# A nanobody against a bacterial CENP-V/GFA domain protein

The target is a bacterial CENP-V/GFA domain-containing protein.

Target sequence: MSEIQGSCLCGSVNLSTAKINPHIAACHCNMCRKWGGGALLGVECNDDISFSGEENIAVYQSSQWAERGFCKQCGSHLFYRLKENNHYFIPAGIFDQSEDLLFDLQVFIEEKPEYYSFANQTKNLTGEELLAQFSSDRSQ

Starting nanobody, numbered sequentially like the target: QLQLVESGGGLVQAGGSLRLSCTASGSTDIMGWFRQGPGKEREFVAYIWSVGGVSYYADSVKGRFTISRDNAKNTLYLQMNSLKSEDTAVYYCAAGNPPPPLRVVWGKGTRVTVSS

Backbone model:
Amino acid sequence: MSEIQGSCLCGSVNLSTAKINPHIAACHCNMCRKWGGGALLGVECNDDISFSGEENIAVYQSSQWAERGFCKQCGSHLFYRLKENNHYFIPAGIFDQSEDLLFDLQVFIEEKPEYYSFANQTKNLTGEELLAQFSSDRSQ
Amino acid sequence: QLQLVESGGGLVQAGGSLRLSCTASGSTDIMGWFRQGPGKEREFVAYIWSVGGVSYYADSVKGRFTISRDNAKNTLYLQMNSLKSEDTAVYYCAAGNPPPPLRVVWGKGTRVTVSS
Repeated sequence: MSEIQGSCLCGSVNLSTAKINPHIAACHCNMCRKWGGGALLGVECNDDISFSGEENIAVYQSSQWAERGFCKQCGSHLFYRLKENNHYFIPAGIFDQSEDLLFDLQVFIEEKPEYYSFANQTKNLTGEELLAQFSSDRSQ
Repeated sequence: QLQLVESGGGLVQAGGSLRLSCTASGSTDIMGWFRQGPGKEREFVAYIWSVGGVSYYADSVKGRFTISRDNAKNTLYLQMNSLKSEDTAVYYCAAGNPPPPLRVVWGKGTRVTVSS
């Protein structure tokens, strides 16, 4: 993929990356829904992501291993990050271009409230299926 | 590196109770229990989130087992009541950080034997 760019709503924080996983996943977990008011629809990015305006990024430390970043000027949610690997999960709407992105995965599907459903055909994983995976540095 | 240590396993008569513990070397977003009975595949028991106390159970243990956690102590618990011989297994603690859940760490397990 060519260079991908995005920004928060107010423009104070910008990001770019040369490579993303073009697959959108929806996370229905309790923490994602409390954070953003609904499923977190995001794309995976690795450690080649670059930020500008970093002084405008506020961070919530959800654990020793993970944090959630947002713009402190406008509140736009920018990322979930695994600190050890610098693995990012970024709301898809942050990126300026979405034409090559495909929504094909939902995770923690048993945590999805009944008041919404996505019409997309997706692979749906429960929390138990996700936890059953071996500890490795591979994605699904 | 995150490490998980289970304890509290042992021998118990059917109908009895046990409480398992799992101490983590640090905080995590999600923790859970799995078990593996003799000659069987590892199966899910329950998981719980660090925030909100939201928990999920396998149907086979629902109403008998209660998962809980003490975030200040980084400790996960499993209260097992009304134990049956089919609950005999090695119980494993697991922890992970979604989304996406790229890494799950397992403990070494603690053995539970339910005698009839």

All structures and binding outcomes here are computed predictions; none has been measured.

## The CDR3 loop

The first step, P99→F in the binder's CDR3, is predicted to bind about as well as the starting design, which remains the reference. Proline rests against target C27, C32, Y80 and F89. Phenylalanine keeps these partners and reaches target L40, but binder P100 loses touch with F89. The site seems to accept a larger hydrophobic group without rewarding it.

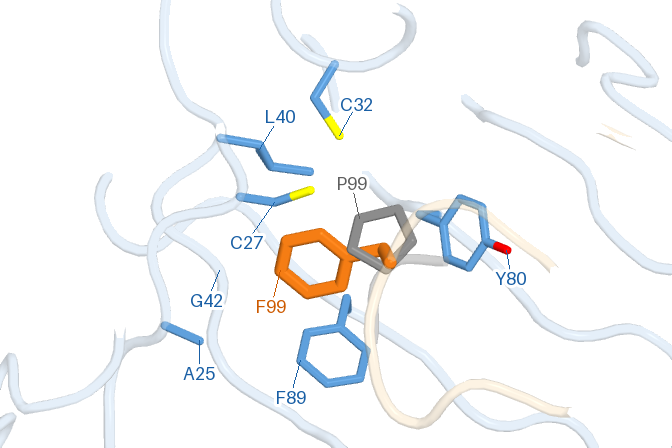
P99→F, with the old side chain gray, the new one orange, and target residues including C27, L40, Y80 and F89 blue. Only one of the repeated predictions is pictured each time, with dashes for its possible hydrogen bonds; the text follows the consensus of the predictions, so the two can differ.

The V105→K variant is expected to bind about equally too, and is not kept. Neither side chain, at the end of CDR3, makes a lasting contact with the target.

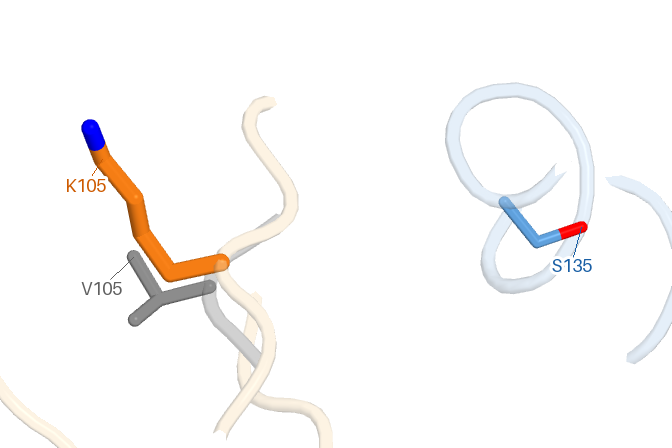
V105→K, with target S135.

## The CDR2 aromatics

Calculations indicate that W49→R disfavors complex formation. The tryptophan lies across target C29, N30, M31 and F108 and hydrogen-bonds to E111. Arginine forms a salt bridge with E111 but lets go of N30 and M31, and the nanobody shifts. A charge pair apparently cannot replace the broad indole ring.

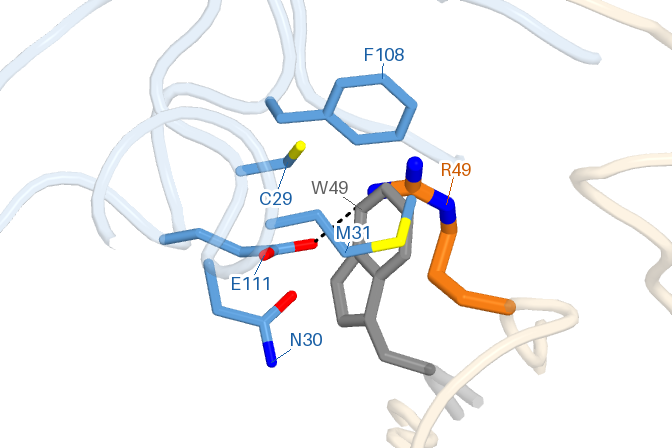
W49→R beside target C29, N30, M31, F108 and E111.

With Y47→K, the complex is expected to form far less readily. Tyrosine sits against target F108, G127 and L131 while hydrogen-bonding to E110 and E111. Lysine might seem suited to those glutamates, but the variant cannot be placed reliably on the target, so the missing ring is only a plausible explanation.

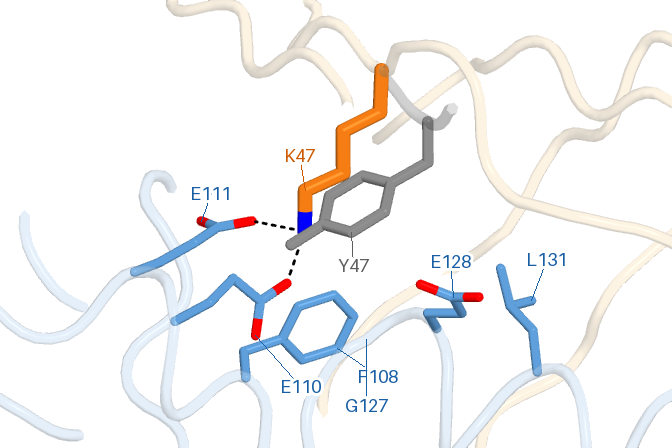
Y47→K, with target F108, E110, E111 and L131.

## Around target S63 and Y80

N97→D gives tighter predicted binding and becomes the reference. This CDR3 residue keeps its hydrogen bond to target S63, trades contact with W65 for A66, and gains a backbone hydrogen bond to Y80. Binder D29 also picks up a hydrogen bond to target S62. The carboxylate, much the same size as the amide, may settle this polar network better.

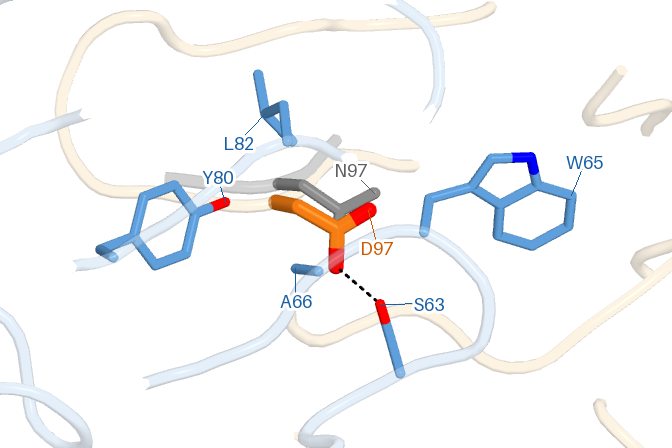
N97→D among target S63, W65, A66 and Y80.

The D29→Q variant, in CDR1, is predicted to bind far worse. Both side chains touch target M31 and S62, but glutamine exchanges the hydrogen bond to S62 for bonds to target R68 and Y80. New hydrogen bonds need not be gains; aspartate's charge or shorter reach may matter more.

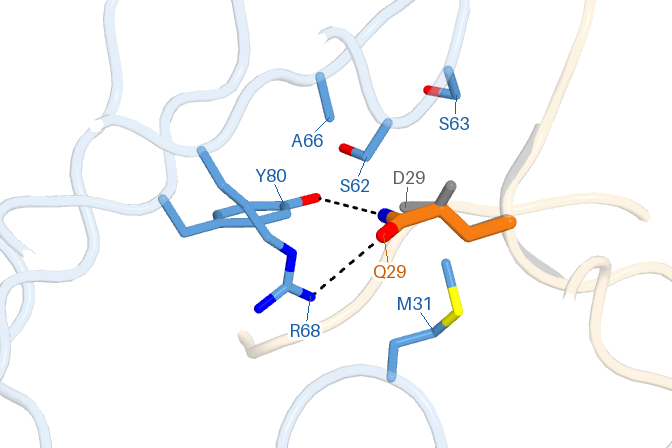
D29→Q near target M31, S62, R68 and Y80.

In the calculations, P98→G favors the complex, and it joins D97 in the reference. Glycine gives up proline's contact with target F108 and retains the backbone hydrogen bond to target Y80. The contacts do not explain the gain, though removing the ring might relieve strain or crowding in CDR3.

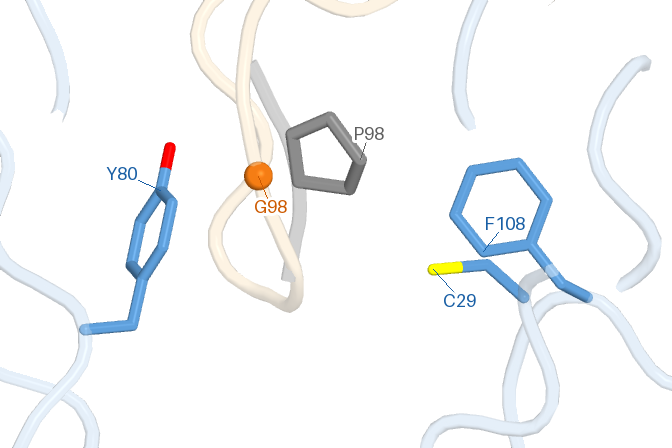
P98→G, with target C29, Y80 and F108.

After G98→H, the modelled complex forms less readily. Histidine preserves the backbone bond and leans on target C32 and Y80, but binder P99 comes away from target C27. A side chain here may disturb its neighbor's seating.

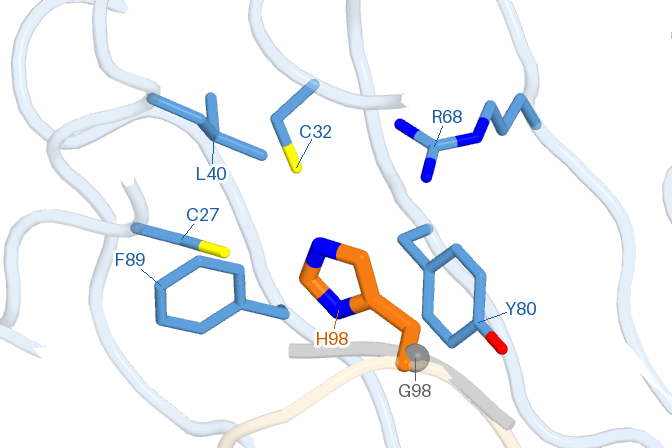
G98→H beside target C27, C32 and Y80.

## CDR2 and the neighboring loops

For W49→F, the prediction is much looser binding. Phenylalanine still touches target F108 and E111, but cannot donate the indole's hydrogen bond and no longer reaches target C29, N30 or M31. Binder Y47 also loses its F108 contact and its hydrogen bond to E111. Aromatic character alone seems insufficient.

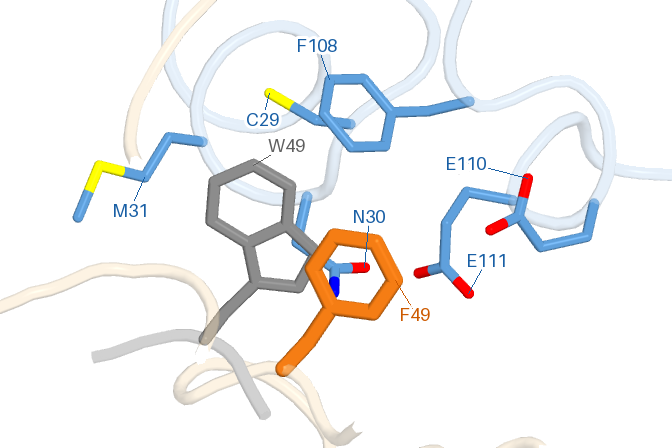
W49→F, with target C29, M31, F108 and E111.

The CDR1 variant S27→Y is predicted to bind worse. The backbone pairing with target Q64 survives and the ring meets target S63, but serine's side-chain hydrogen bond to the Q64 backbone goes. So do the bonds from binder D29 to target S62 and binder G98 to target Y80, suggesting that the bulk unsettles both loops.

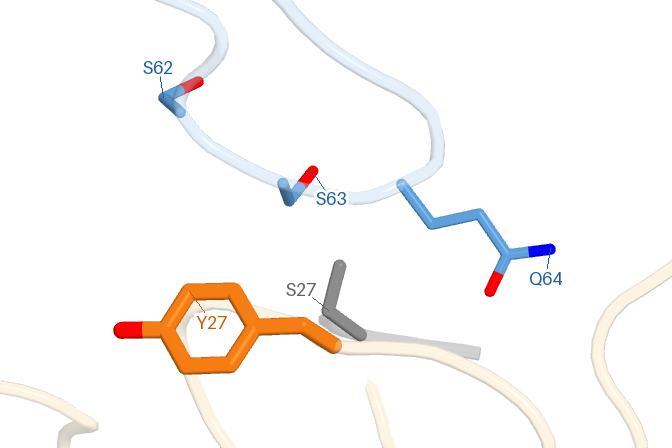
S27→Y alongside target S62, S63 and Q64.

G98→R is computed to disfavor the complex strongly. Like histidine, arginine keeps the backbone bond and adds contact with target C32 and Y80, but it also brings a positive charge close to target R68. Binder P99 loses target F89. Repulsion on top of crowding could explain the larger penalty.

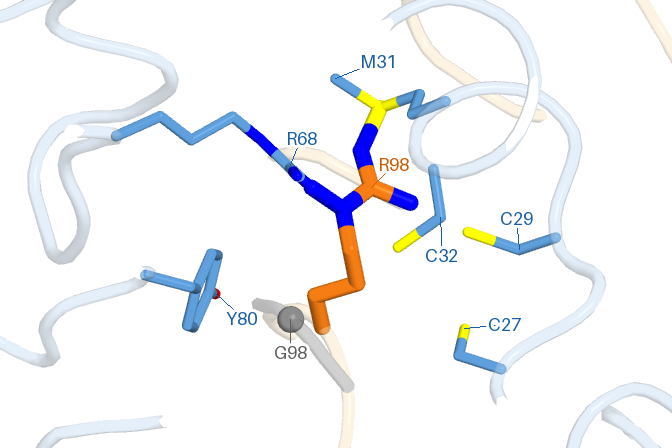
G98→R near target C32, R68 and Y80.

With S27→W/Y47→H, the complex is predicted to form much less readily. Tryptophan spreads over target S62, S63 and Q64 but lacks serine's side-chain hydrogen bond. Histidine only grazes target E110, E111, G127 and L131, where tyrosine is well seated and bonded to the glutamates. Either mutation could hurt, and this step cannot separate them.

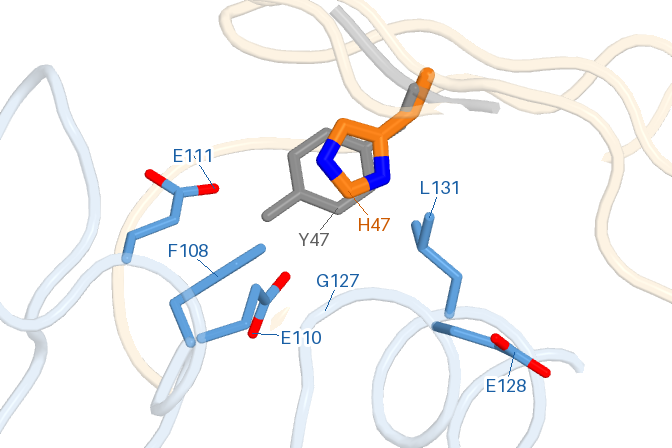
Y47→H from the double mutation, with target F108, E110, E111 and L131.

W49→S loosens predicted binding. Serine hydrogen-bonds to target N30 but abandons the indole's packing and its bond to target E111. It still fares less badly than phenylalanine, so the penalty does not simply follow lost size. The reference keeps W49.

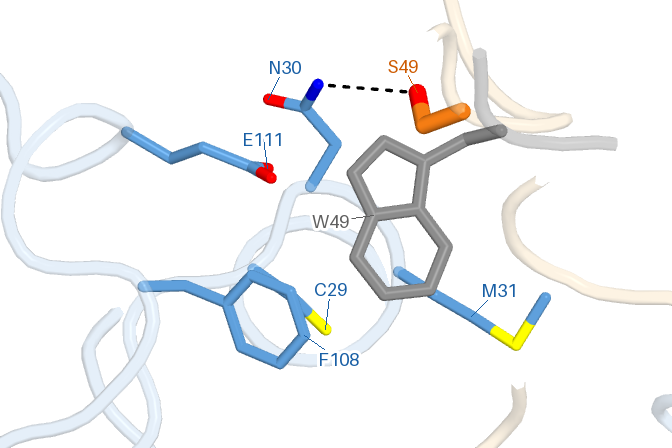
W49→S beside target N30, M31, F108 and E111.

The D29→H variant is expected to bind far worse. Histidine retains target M31 and lies against S62 and S63, but its hydrogen bond now goes to the S62 backbone. As with glutamine, a larger, uncharged residue seems a poor substitute for the short carboxylate.

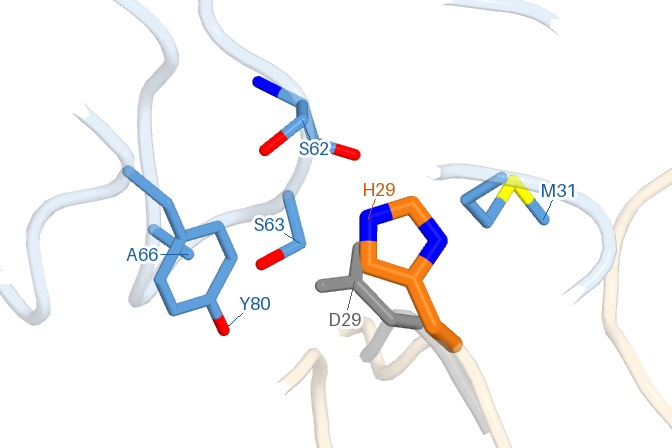
D29→H near target M31, S62 and S63.

## Along the CDR3 contact surface

Calculations find L102→F roughly neutral, so leucine stays. Both residues touch target L130 and L131, and phenylalanine exchanges target F134 for F108. This looks like an even trade of hydrophobic surface.

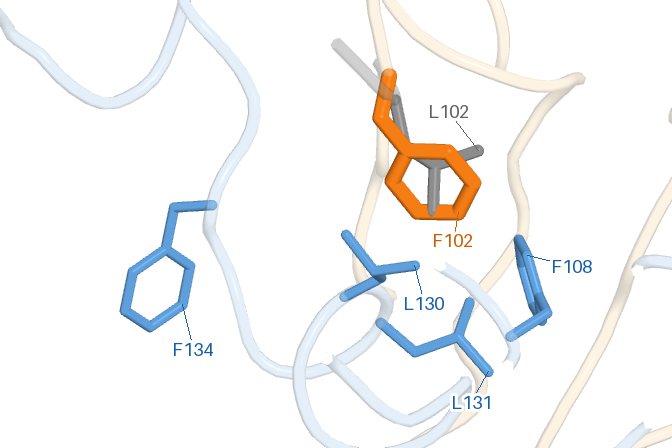
L102→F among target F108, L130, L131 and F134.

Upon P99→I/P101→G, the modelled complex forms more readily, and both mutations enter the reference. Isoleucine holds target C27, Y80 and F89 while releasing C32. Glycine gives up proline's contacts with target E44, H87 and F134 and just brushes L130. Between them, binder P100 gains target A25 and E44. A less rigid loop may seat that proline better, but neither mutation can be credited alone.

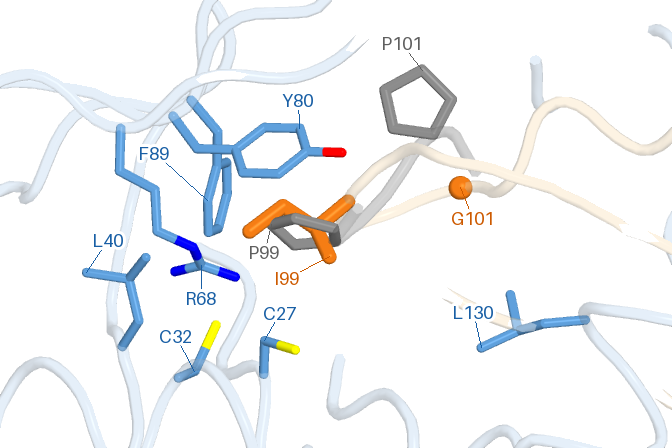
P99→I/P101→G, with target C27, Y80, F89 and L130.

For D97→I, predicted binding is much weaker. Isoleucine meets target W65 and L82, sacrificing aspartate's hydrogen bond to S63 and contact with A66. In CDR1, binder S27 loses its backbone pairing with target Q64, and D29 leaves target S62. Hydrophobic contact apparently does not repay the disturbed polar network.

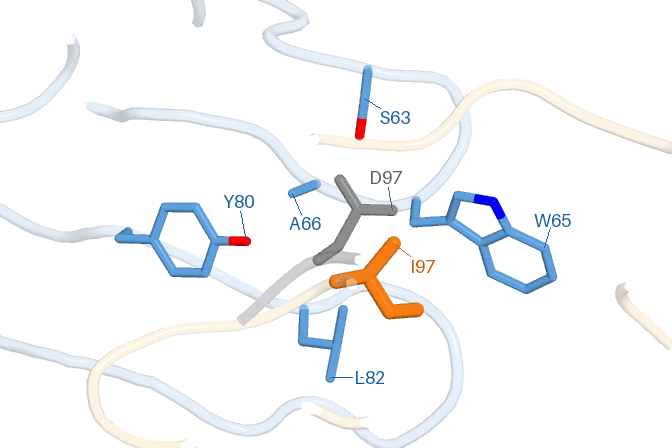
D97→I among target S63, W65, A66 and L82.

The D97→Y variant is expected to bind worse as well. Tyrosine likewise swaps target S63 and A66 for W65 and L82, and the hydrogen bonds of binder S27 rearrange. This again suggests a need for a small polar residue, though the contacts leave unclear why tyrosine costs less than isoleucine.

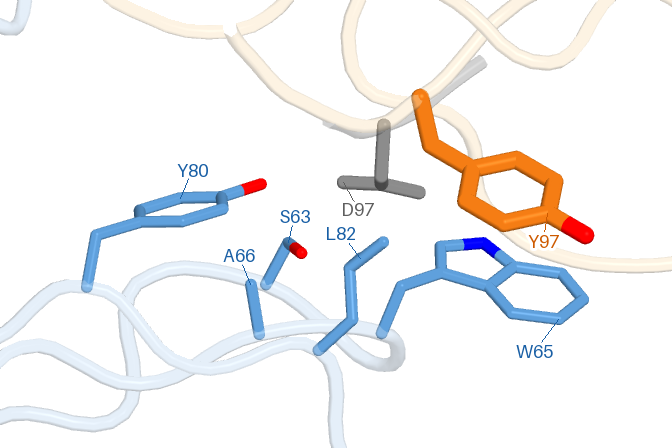
D97→Y, with target S63, W65, A66 and L82.

## The whole interface

The best design carries N97→D/P98→G/P99→I/P101→G, all in CDR3. It is predicted to bind far better than the start, with a confidently modelled interface.

Final sequence: QLQLVESGGGLVQAGGSLRLSCTASGSTDIMGWFRQGPGKEREFVAYIWSVGGVSYYADSVKGRFTISRDNAKNTLYLQMNSLKSEDTAVYYCAAGDGIPGLRVVWGKGTRVTVSS

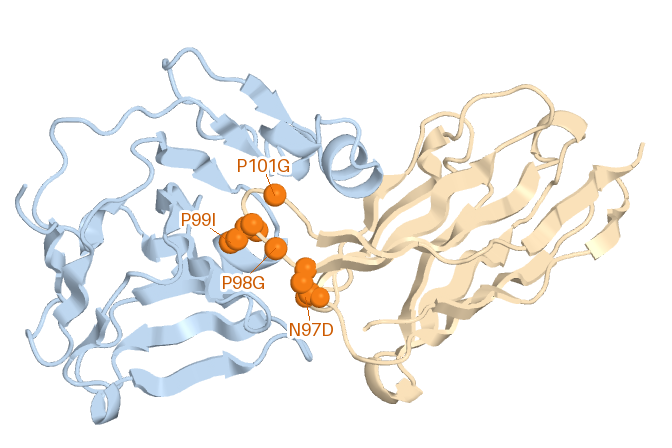
The final complex, with the target pale blue, the binder pale orange, and side chains that differ from the start as orange spheres.

The predictions favor hydrogen-bonding aromatics at binder positions 47 and 49, specifically tyrosine and tryptophan, which cover target F108 while bonding to the nearby glutamates. Along target S62 to Q64, they favor short polar side chains: serine at binder 27 and aspartate at 29 and 97. In CDR3, they prefer glycine at 98, its backbone bonded to target Y80, and the I99/G101 pair around P100, with the isoleucine against target C27, Y80 and F89. Binder position 102 accepts leucine or phenylalanine against target L130 and L131.

They disfavor bulk at binder 27, 29, 97 and 98, positive charge at 98 near target R68, and replacing Y47 or W49 with smaller or basic residues, however inviting the target's glutamates look.